Scientist: An exposed tyrosine on a strand marks this site on our target, a phage head closure protein from Tissierellia.

The target sequence is: MTYDCEVLLIKAVNAVDEGGDTIQTETERSVLASKLDYRSKEFYQAFTNGLKPSITFAVNKYEYDNERVLKFEDDRYKIIDVYPVKAKDESEFESLALLCEAVV

The starting design, an 88-residue minibinder with three helices, is: SFNDLSPEEKQKFYKEAVKFHVDAAKKAMKELTKPGVSKEEKSRLLLIIMNRMQAAVDNLPEEPDPAADEILEEGFKKLEEVLKEVNQ

Structure prediction before any mutation:
Amino acid sequence: MTYDCEVLLIKAVNAVDEGGDTIQTETERSVLASKLDYRSKEFYQAFTNGLKPSITFAVNKYEYDNERVLKFEDDRYKIIDVYPVKAKDESEFESLALLCEAVV
Amino acid sequence: SFNDLSPEEKQKFYKEAVKFHVDAAKKAMKELTKPGVSKEEKSRLLLIIMNRMQAAVDNLPEEPDPAADEILEEGFKKLEEVLKEVNQ
């Protein structure tokens, strides 16, 4: 699997401002990903109404820390499902698929 | 290690993966049919269902396995039923 895309995994974190108050901010962590190209277009034709754009990425499981949002090419996506990529050999145990829905 | 698994062990692994994904799709189908599901939540659930059914297909064993085929067929039949209910 070729990890040739970059995604920014996003987490909300608490920080302290100059006044000592707790504020919420976001951290971004760059990880390499593979864009999975599913042949599910035939399935999508049966559900043409109302589906938001989606992309599925594979990332190394050790690089994923339960983030719920990522950025790809300056667009924000919600991570709505996470599952293992199909194992073909031992190295494939190391990858997670992230189903991402565009945020409108 | 996966590469050391016998053909029978690999076939069982893939069948369990098929079941894993179909079960995830069926959970999302149950949520989809609940009352008061918003338009946005319907879209999210449909994306999950479709992606999980595709993942199940992708995990079919290389050699035909009637048990895996039955799990997958049942999942698609349930999906057809749910779509009829959602689409009026």
């Amino acid at each position: 699997m070729t990890y040739d895309c970059e995604v920014l995994l996003i987490k909300a974190v608490n920080a302290v401002d100059e006044g000592g108050d707790t504020i919420q901010t976001e951290t971004e962590r760059s990880v390499l990903a593979s864009k999975l190209d599913y042949r599910s277009k035939e399935f999508y034709q049966a559900f043409t109404n109302g589906l938001k754009p989606s992309i599925t990425f594979a990332v190394n499981k050790y690089e994923y820390d339960n983030e719920r949002v990522l950025k790809f090419e300056d667009d924000r996506y919600k991570i709505i499902d996470v599952y293992p990529v199909k194992a073909k050999d031992e190295s494939e145990f190391e990858s997670l698929a992230l189903l991402c829905e565009a945020v409108v | 290690s996966f590469n050391d698994l016998s053909p029978e062990e690999k076939q069982k692994f893939y069948k369990e993966a098929v079941k894993f994904h179909v079960d995830a799709a069926k959970k999302a189908m149950k949520e989809l049919t609940k009352p008061g599901v918003s338009k946005e939540e319907k879209s999210r659930l449909l994306l999950i269902i479709m992606n999980r059914m595709q993942a199940a297909v992708d995990n079919l064993p290389e050699e035909p396995d009637p048990a895996a085929d039955e799990i997958l067929e049942e999942g698609f039949k349930k999906l057809e039923e749910v779509l009829k209910e959602v689409n009026q």

Colleague: That is target Tyr83, which meets binder helices 1 and 2. All structures and outcomes here come from computation, not experiment.

Scientist: The first binder candidate is Arg44→Asn + Ala55→Met, in helix 2. Arg44 touches target Ile80 near the like-charged Lys78, and Ala55 touches target Tyr83. What happens?

Colleague: Computed binding goes down. Both new residues keep the packing and the charge repulsion disappears, so these contacts don't explain the loss.

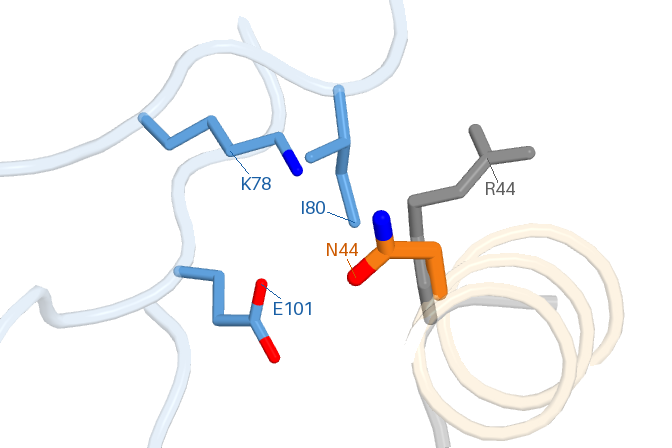
Arg44→Asn near target Lys78 and Ile80, with the old side chain gray, the new one orange and target residues blue. Each close-up shows one of several predicted models, with close polar atoms joined by dashes; some don't hold up in repeat predictions, and the text doesn't count them.

Scientist: And Asn51→His? This helix 2 asparagine hydrogen-bonds to target Thr56 and Tyr83 and touches Leu99.

Colleague: It is predicted to strengthen binding, giving us a new working design. Histidine gives up both hydrogen bonds and rests against target Tyr38 and Leu99. Its ring probably fills this partly aromatic patch better.

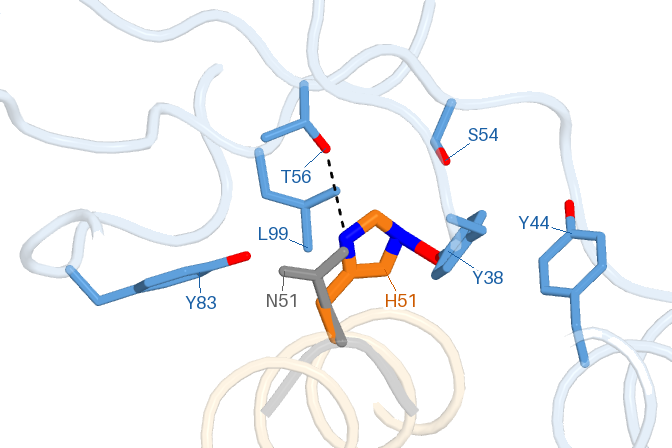
Asn51→His among target Tyr38, Thr56, Tyr83 and Leu99.

Scientist: What about Asp4→Asn, in the binder's opening loop, with no lasting target contact?

Colleague: Predicted binding is about the same, so Asp4 stays. Asparagine finds no partner either.

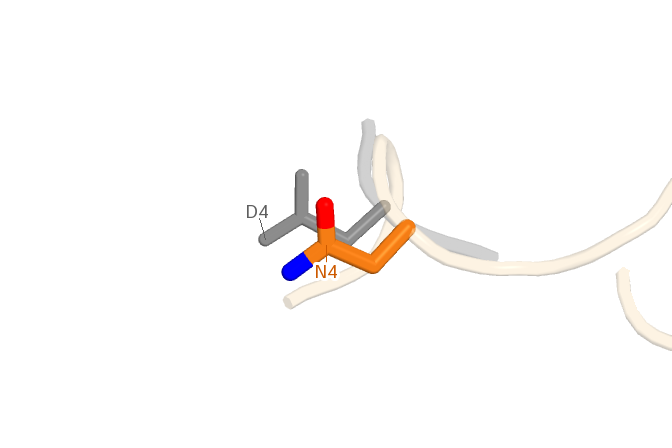
Asp4→Asn, with no target residue nearby.

Scientist: Leu47→Met + Phe76→Trp? Leu47, in helix 2, nestles among target Leu51, Ser54 and Ile80, while Phe76, in helix 3, meets target Phe43.

Colleague: That candidate comes out far behind in the prediction. Methionine trades target Leu51 for Lys52 and Glu101, and tryptophan adds target Phe47. Losing the hydrophobic leucine pairing may matter, but either substitution could be responsible.

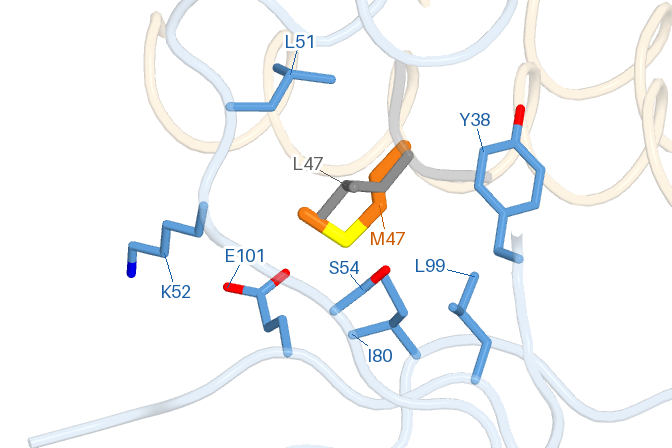
Leu47→Met among target Leu51, Lys52, Ser54 and Ile80.

Scientist: Lys15→Arg changes a helix 1 residue with no steady partner on the target. Any effect?

Colleague: It is expected to reduce affinity. Arginine keeps the charge and also stays clear of the target, so the contacts offer no explanation.

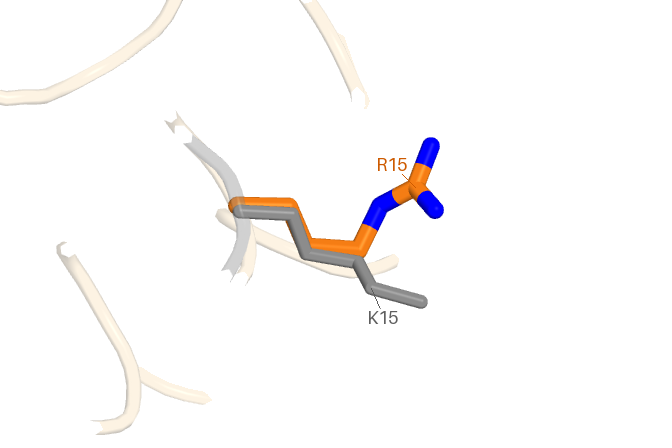
Lys15→Arg, with no target residue in range.

Scientist: Phe20→Lys + Glu80→Ala? Phe20, in helix 1, leans on target Pro84, and Glu80, in helix 3, has no regular contact.

Colleague: Predicted binding is weaker. Neither new residue engages the target, and the working design's salt bridge from binder Lys10 to target Asp89 disappears. Lost ring packing could contribute, though that contact also lapses with Asp4→Asn at no evident cost.

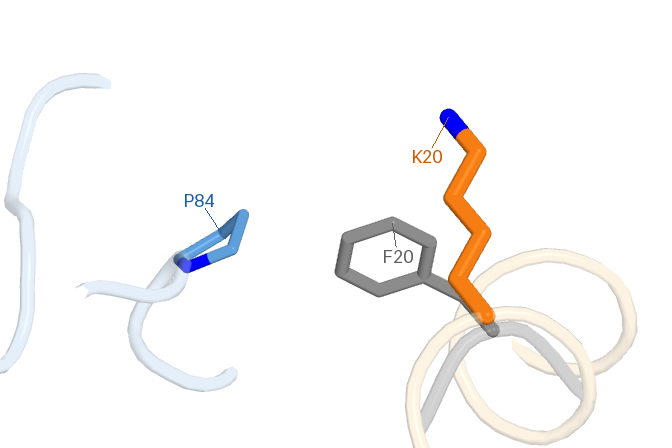
Phe20→Lys beside target Pro84.

Scientist: How about Ser43→Asn, in helix 2, where serine hydrogen-bonds to the backbone of target Lys52?

Colleague: Computed binding holds roughly level, and Ser43 stays. Asparagine exchanges that bond for contact with target Leu51, perhaps an even trade.

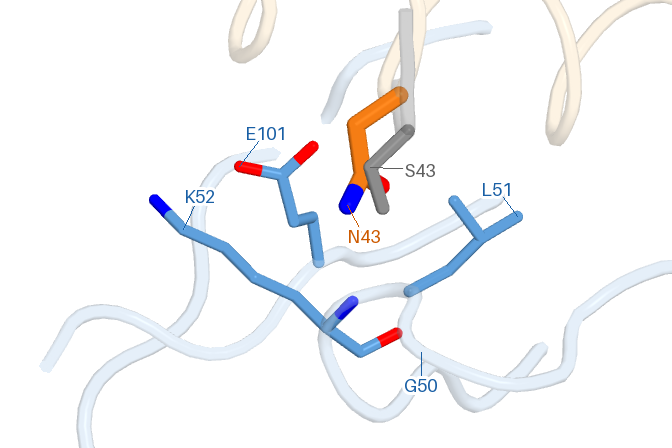
Ser43→Asn near target Leu51 and Lys52.

Scientist: And Gln11→Glu, in helix 1, where glutamine makes no persistent target contact?

Colleague: Computed binding goes down sharply. Glutamate gains no partner, while binder Lys10 loses its salt bridge and binder Tyr14 its hydrogen bond to target Ala87. The added negative charge may distract Lys10 or repel the target's acidic loop.

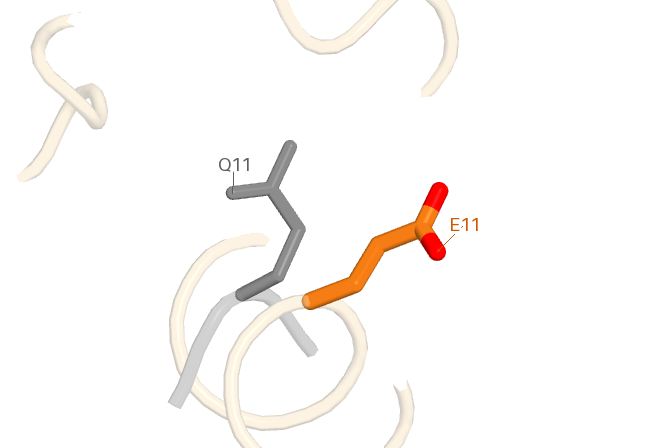
Gln11→Glu, with no target residue close by.

Scientist: What does Leu47→Phe do, where leucine sits against target Leu51, Ser54 and Ile80?

Colleague: It is predicted to weaken binding greatly, and no reliable bound arrangement emerges. The rigid ring is probably too bulky for that space.

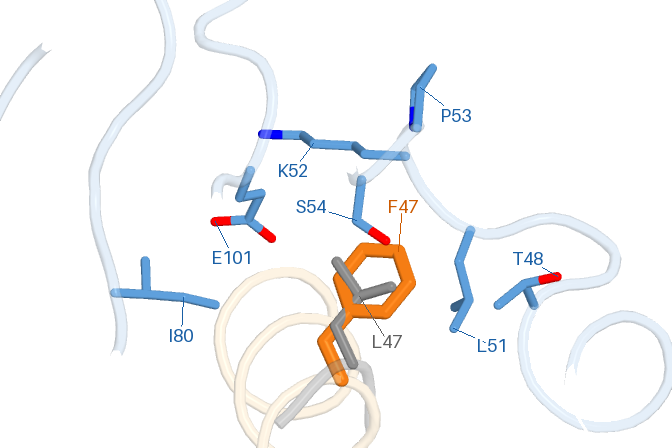
Leu47→Phe among target Leu51, Ser54 and Ile80.

Scientist: Asn3→Glu + Leu79→Phe? Asn3, in the opening loop, touches target Asp89, and Leu79, in helix 3, touches target Phe43 and Phe47.

Colleague: Predicted binding is much weaker. Glutamate loses the contact, phenylalanine only grazes target Phe47, and binder Lys10's salt bridge goes. Repulsion from target Asp89 is plausible, although the two substitutions can't be separated.

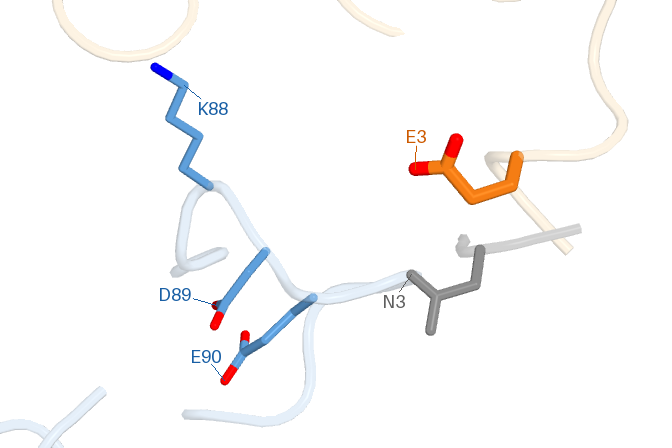
Asn3→Glu near target Lys88, Asp89 and Glu90.

Scientist: Phe20→Leu + Glu40→Lys? Phe20 rests on target Pro84, while Glu40, in helix 2, just brushes target Lys52.

Colleague: The pair is expected to reduce affinity substantially. Leucine hardly reaches target Pro84, and the new lysine skims target Lys52. Poorer packing, neighbouring positive charges and the loss of binder Lys10's salt bridge could each contribute.

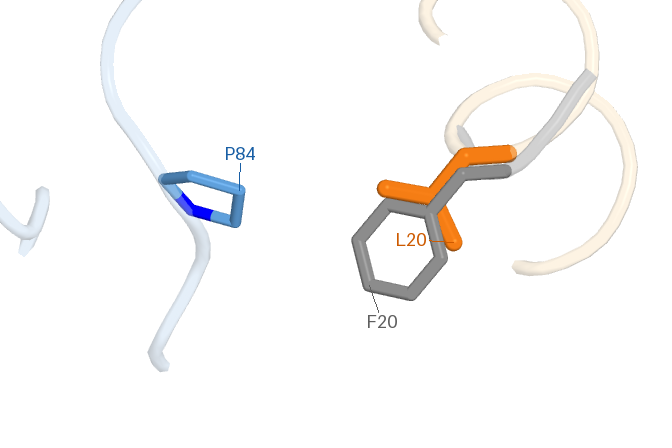
Phe20→Leu beside target Pro84.

Scientist: Consider Leu47→Phe + Arg52→Tyr. Leu47 contacts target Leu51, Ser54 and Ile80. Arg52, also in helix 2, forms a salt bridge with target Asp81, hydrogen-bonds to the Val82 backbone and lies against Tyr83.

Colleague: It falls far behind in the prediction, with no dependable placement on the target. Phenylalanine alone does that too, so tyrosine's share is unknown.

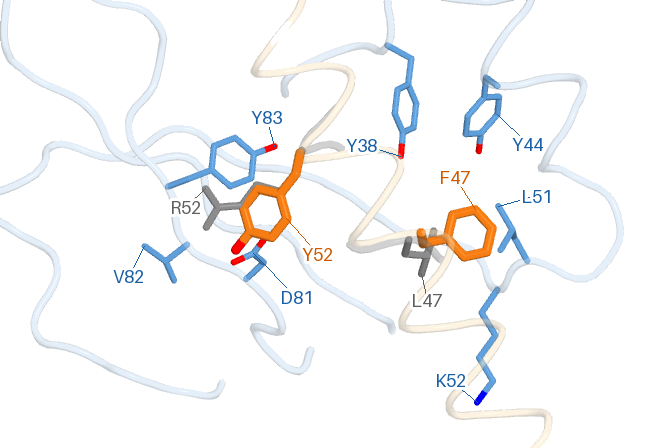
Leu47→Phe + Arg52→Tyr laid onto the earlier design's pose, near target Leu51, Asp81 and Tyr83.

Scientist: And Arg52→Met alone, at that junction with target Asp81, Val82 and Tyr83?

Colleague: Computed binding goes down steeply, and the complex becomes uncertain. Methionine is long but lacks arginine's charge and hydrogen-bond donors, suggesting that those polar interactions anchor the helix.

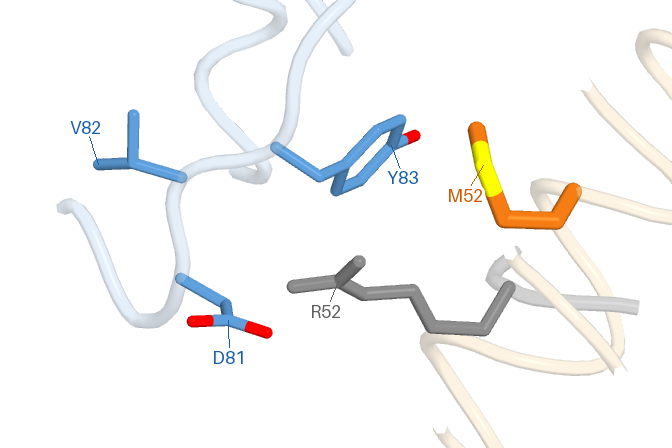
Arg52→Met beside target Asp81, Val82 and Tyr83.

Scientist: Leu47→Gly + His51→Phe? The leucine meets target Leu51, Ser54 and Ile80, and the histidine meets target Tyr38 and Leu99.

Colleague: Predicted binding is far weaker, without a trustworthy model of the contacts. Glycine removes the side chain and can loosen a helix, while phenylalanine lacks histidine's polar nitrogens. Either might be the cause.

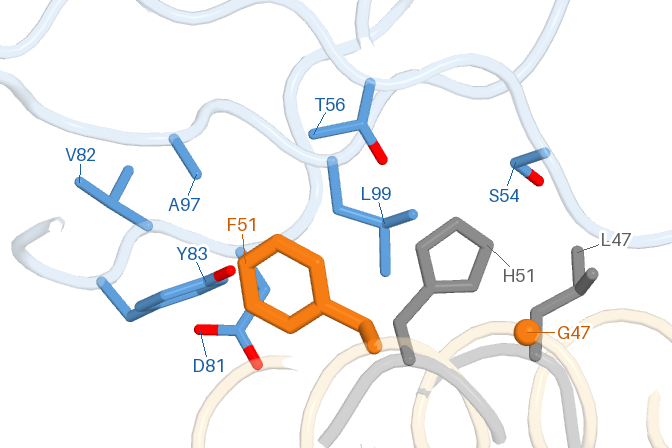
Leu47→Gly + His51→Phe near target Ser54, Thr56, Tyr83 and Leu99.

Scientist: What of Phe13→Thr + Tyr14→Asn, in helix 1? Phe13 touches target Ala87, and Tyr14 lies along target Lys86 and hydrogen-bonds to the Ala87 backbone.

Colleague: Together they are predicted to weaken binding severely. Threonine loses touch with the target, and asparagine scarcely reaches its Lys86. The smaller side chains presumably cannot span the gap to that loop.

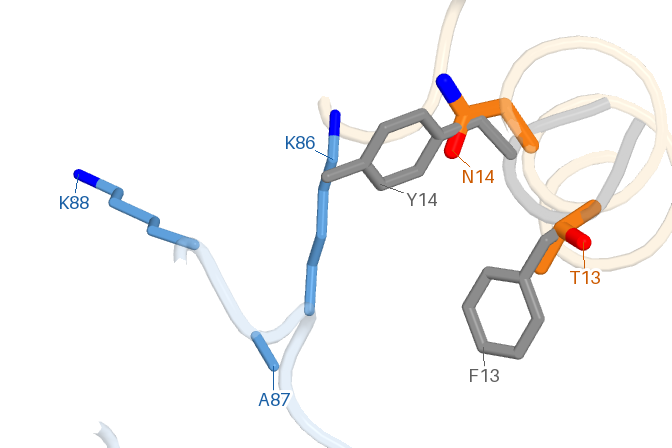
Phe13→Thr + Tyr14→Asn near target Lys86, Ala87 and Lys88.

Scientist: Leu47→Ile + Arg52→Trp? Again, the leucine faces target Leu51, Ser54 and Ile80, and the arginine holds target Asp81 through Tyr83.

Colleague: Expected affinity is greatly reduced, and the binder has no convincing docked position. Losing arginine's polar interactions could suffice, so isoleucine can't be judged separately.

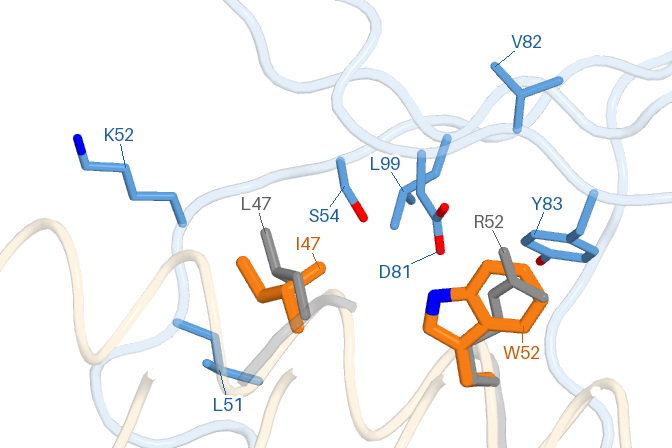
Leu47→Ile + Arg52→Trp laid onto the earlier design's pose, near target Leu51, Ser54, Asp81 and Tyr83.

Scientist: Leu79→Glu + Leu83→Trp? Both helix 3 leucines touch target Phe47, and Leu79 also meets target Phe43.

Colleague: This candidate comes out ahead in the prediction and becomes the working design. Glutamate contacts and hydrogen-bonds to target Tyr44, while tryptophan covers target Ala46 and Phe47. An acceptor for the tyrosine hydroxyl and a broader hydrophobic surface may both help, but neither is tested alone.

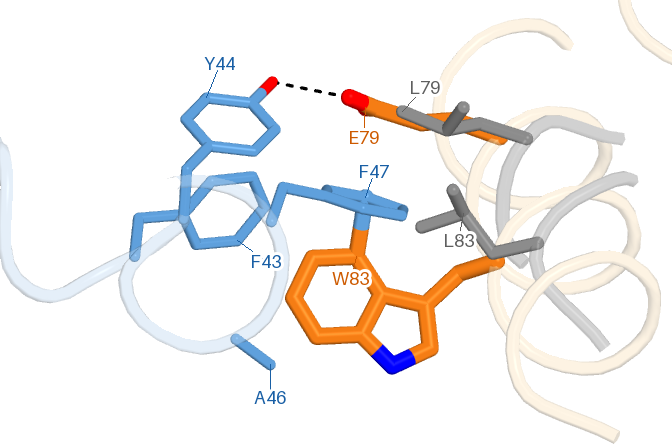
Leu79→Glu + Leu83→Trp beside target Phe43, Tyr44, Ala46 and Phe47.

Scientist: Which design is best overall?

Colleague: The one carrying Asn51→His + Leu79→Glu + Leu83→Trp. Its predicted binding is much stronger than the starting design's, and its interface is modelled with confidence.

Its sequence is: SFNDLSPEEKQKFYKEAVKFHVDAAKKAMKELTKPGVSKEEKSRLLLIIMHRMQAAVDNLPEEPDPAADEILEEGFKKEEEVWKEVNQ

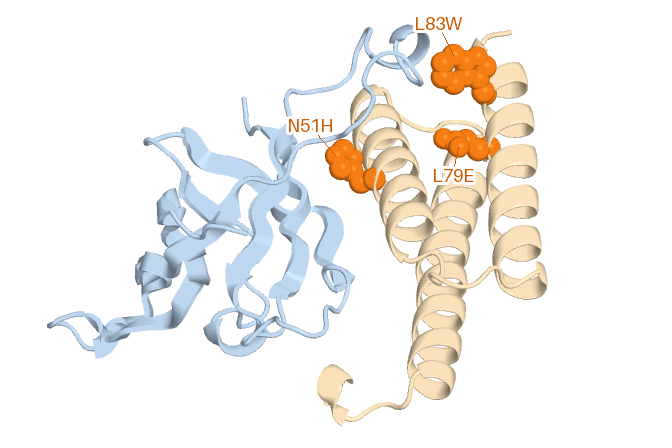
The whole final complex, with the target pale blue, the binder pale orange and side chains that differ from the start as orange spheres.

Scientist: So what does this target want from a binder?

Colleague: On binder helix 2, the predictions favor leucine at 47 against target Leu51 and Ile80, histidine at 51 against target Tyr38 and Leu99, and arginine at 52 to pair with target Asp81 beside Tyr83.

On helix 3, they favor glutamate at 79 together with tryptophan at 83, offering a hydrogen bond to target Tyr44 and a large ring to target Phe47. On helix 1, they favor keeping the aromatic pair Phe13 and Tyr14 against the target's loop, and probably Phe20 and Lys10, whose salt bridge to target Asp89 is missing from several candidates with weaker predicted binding.

They disfavor a bulky ring at binder position 47, an uncharged replacement at 52, and added negative charge at 11 and possibly 3. Even a conservative substitution away from the interface, such as Lys15→Arg, can lower computed binding.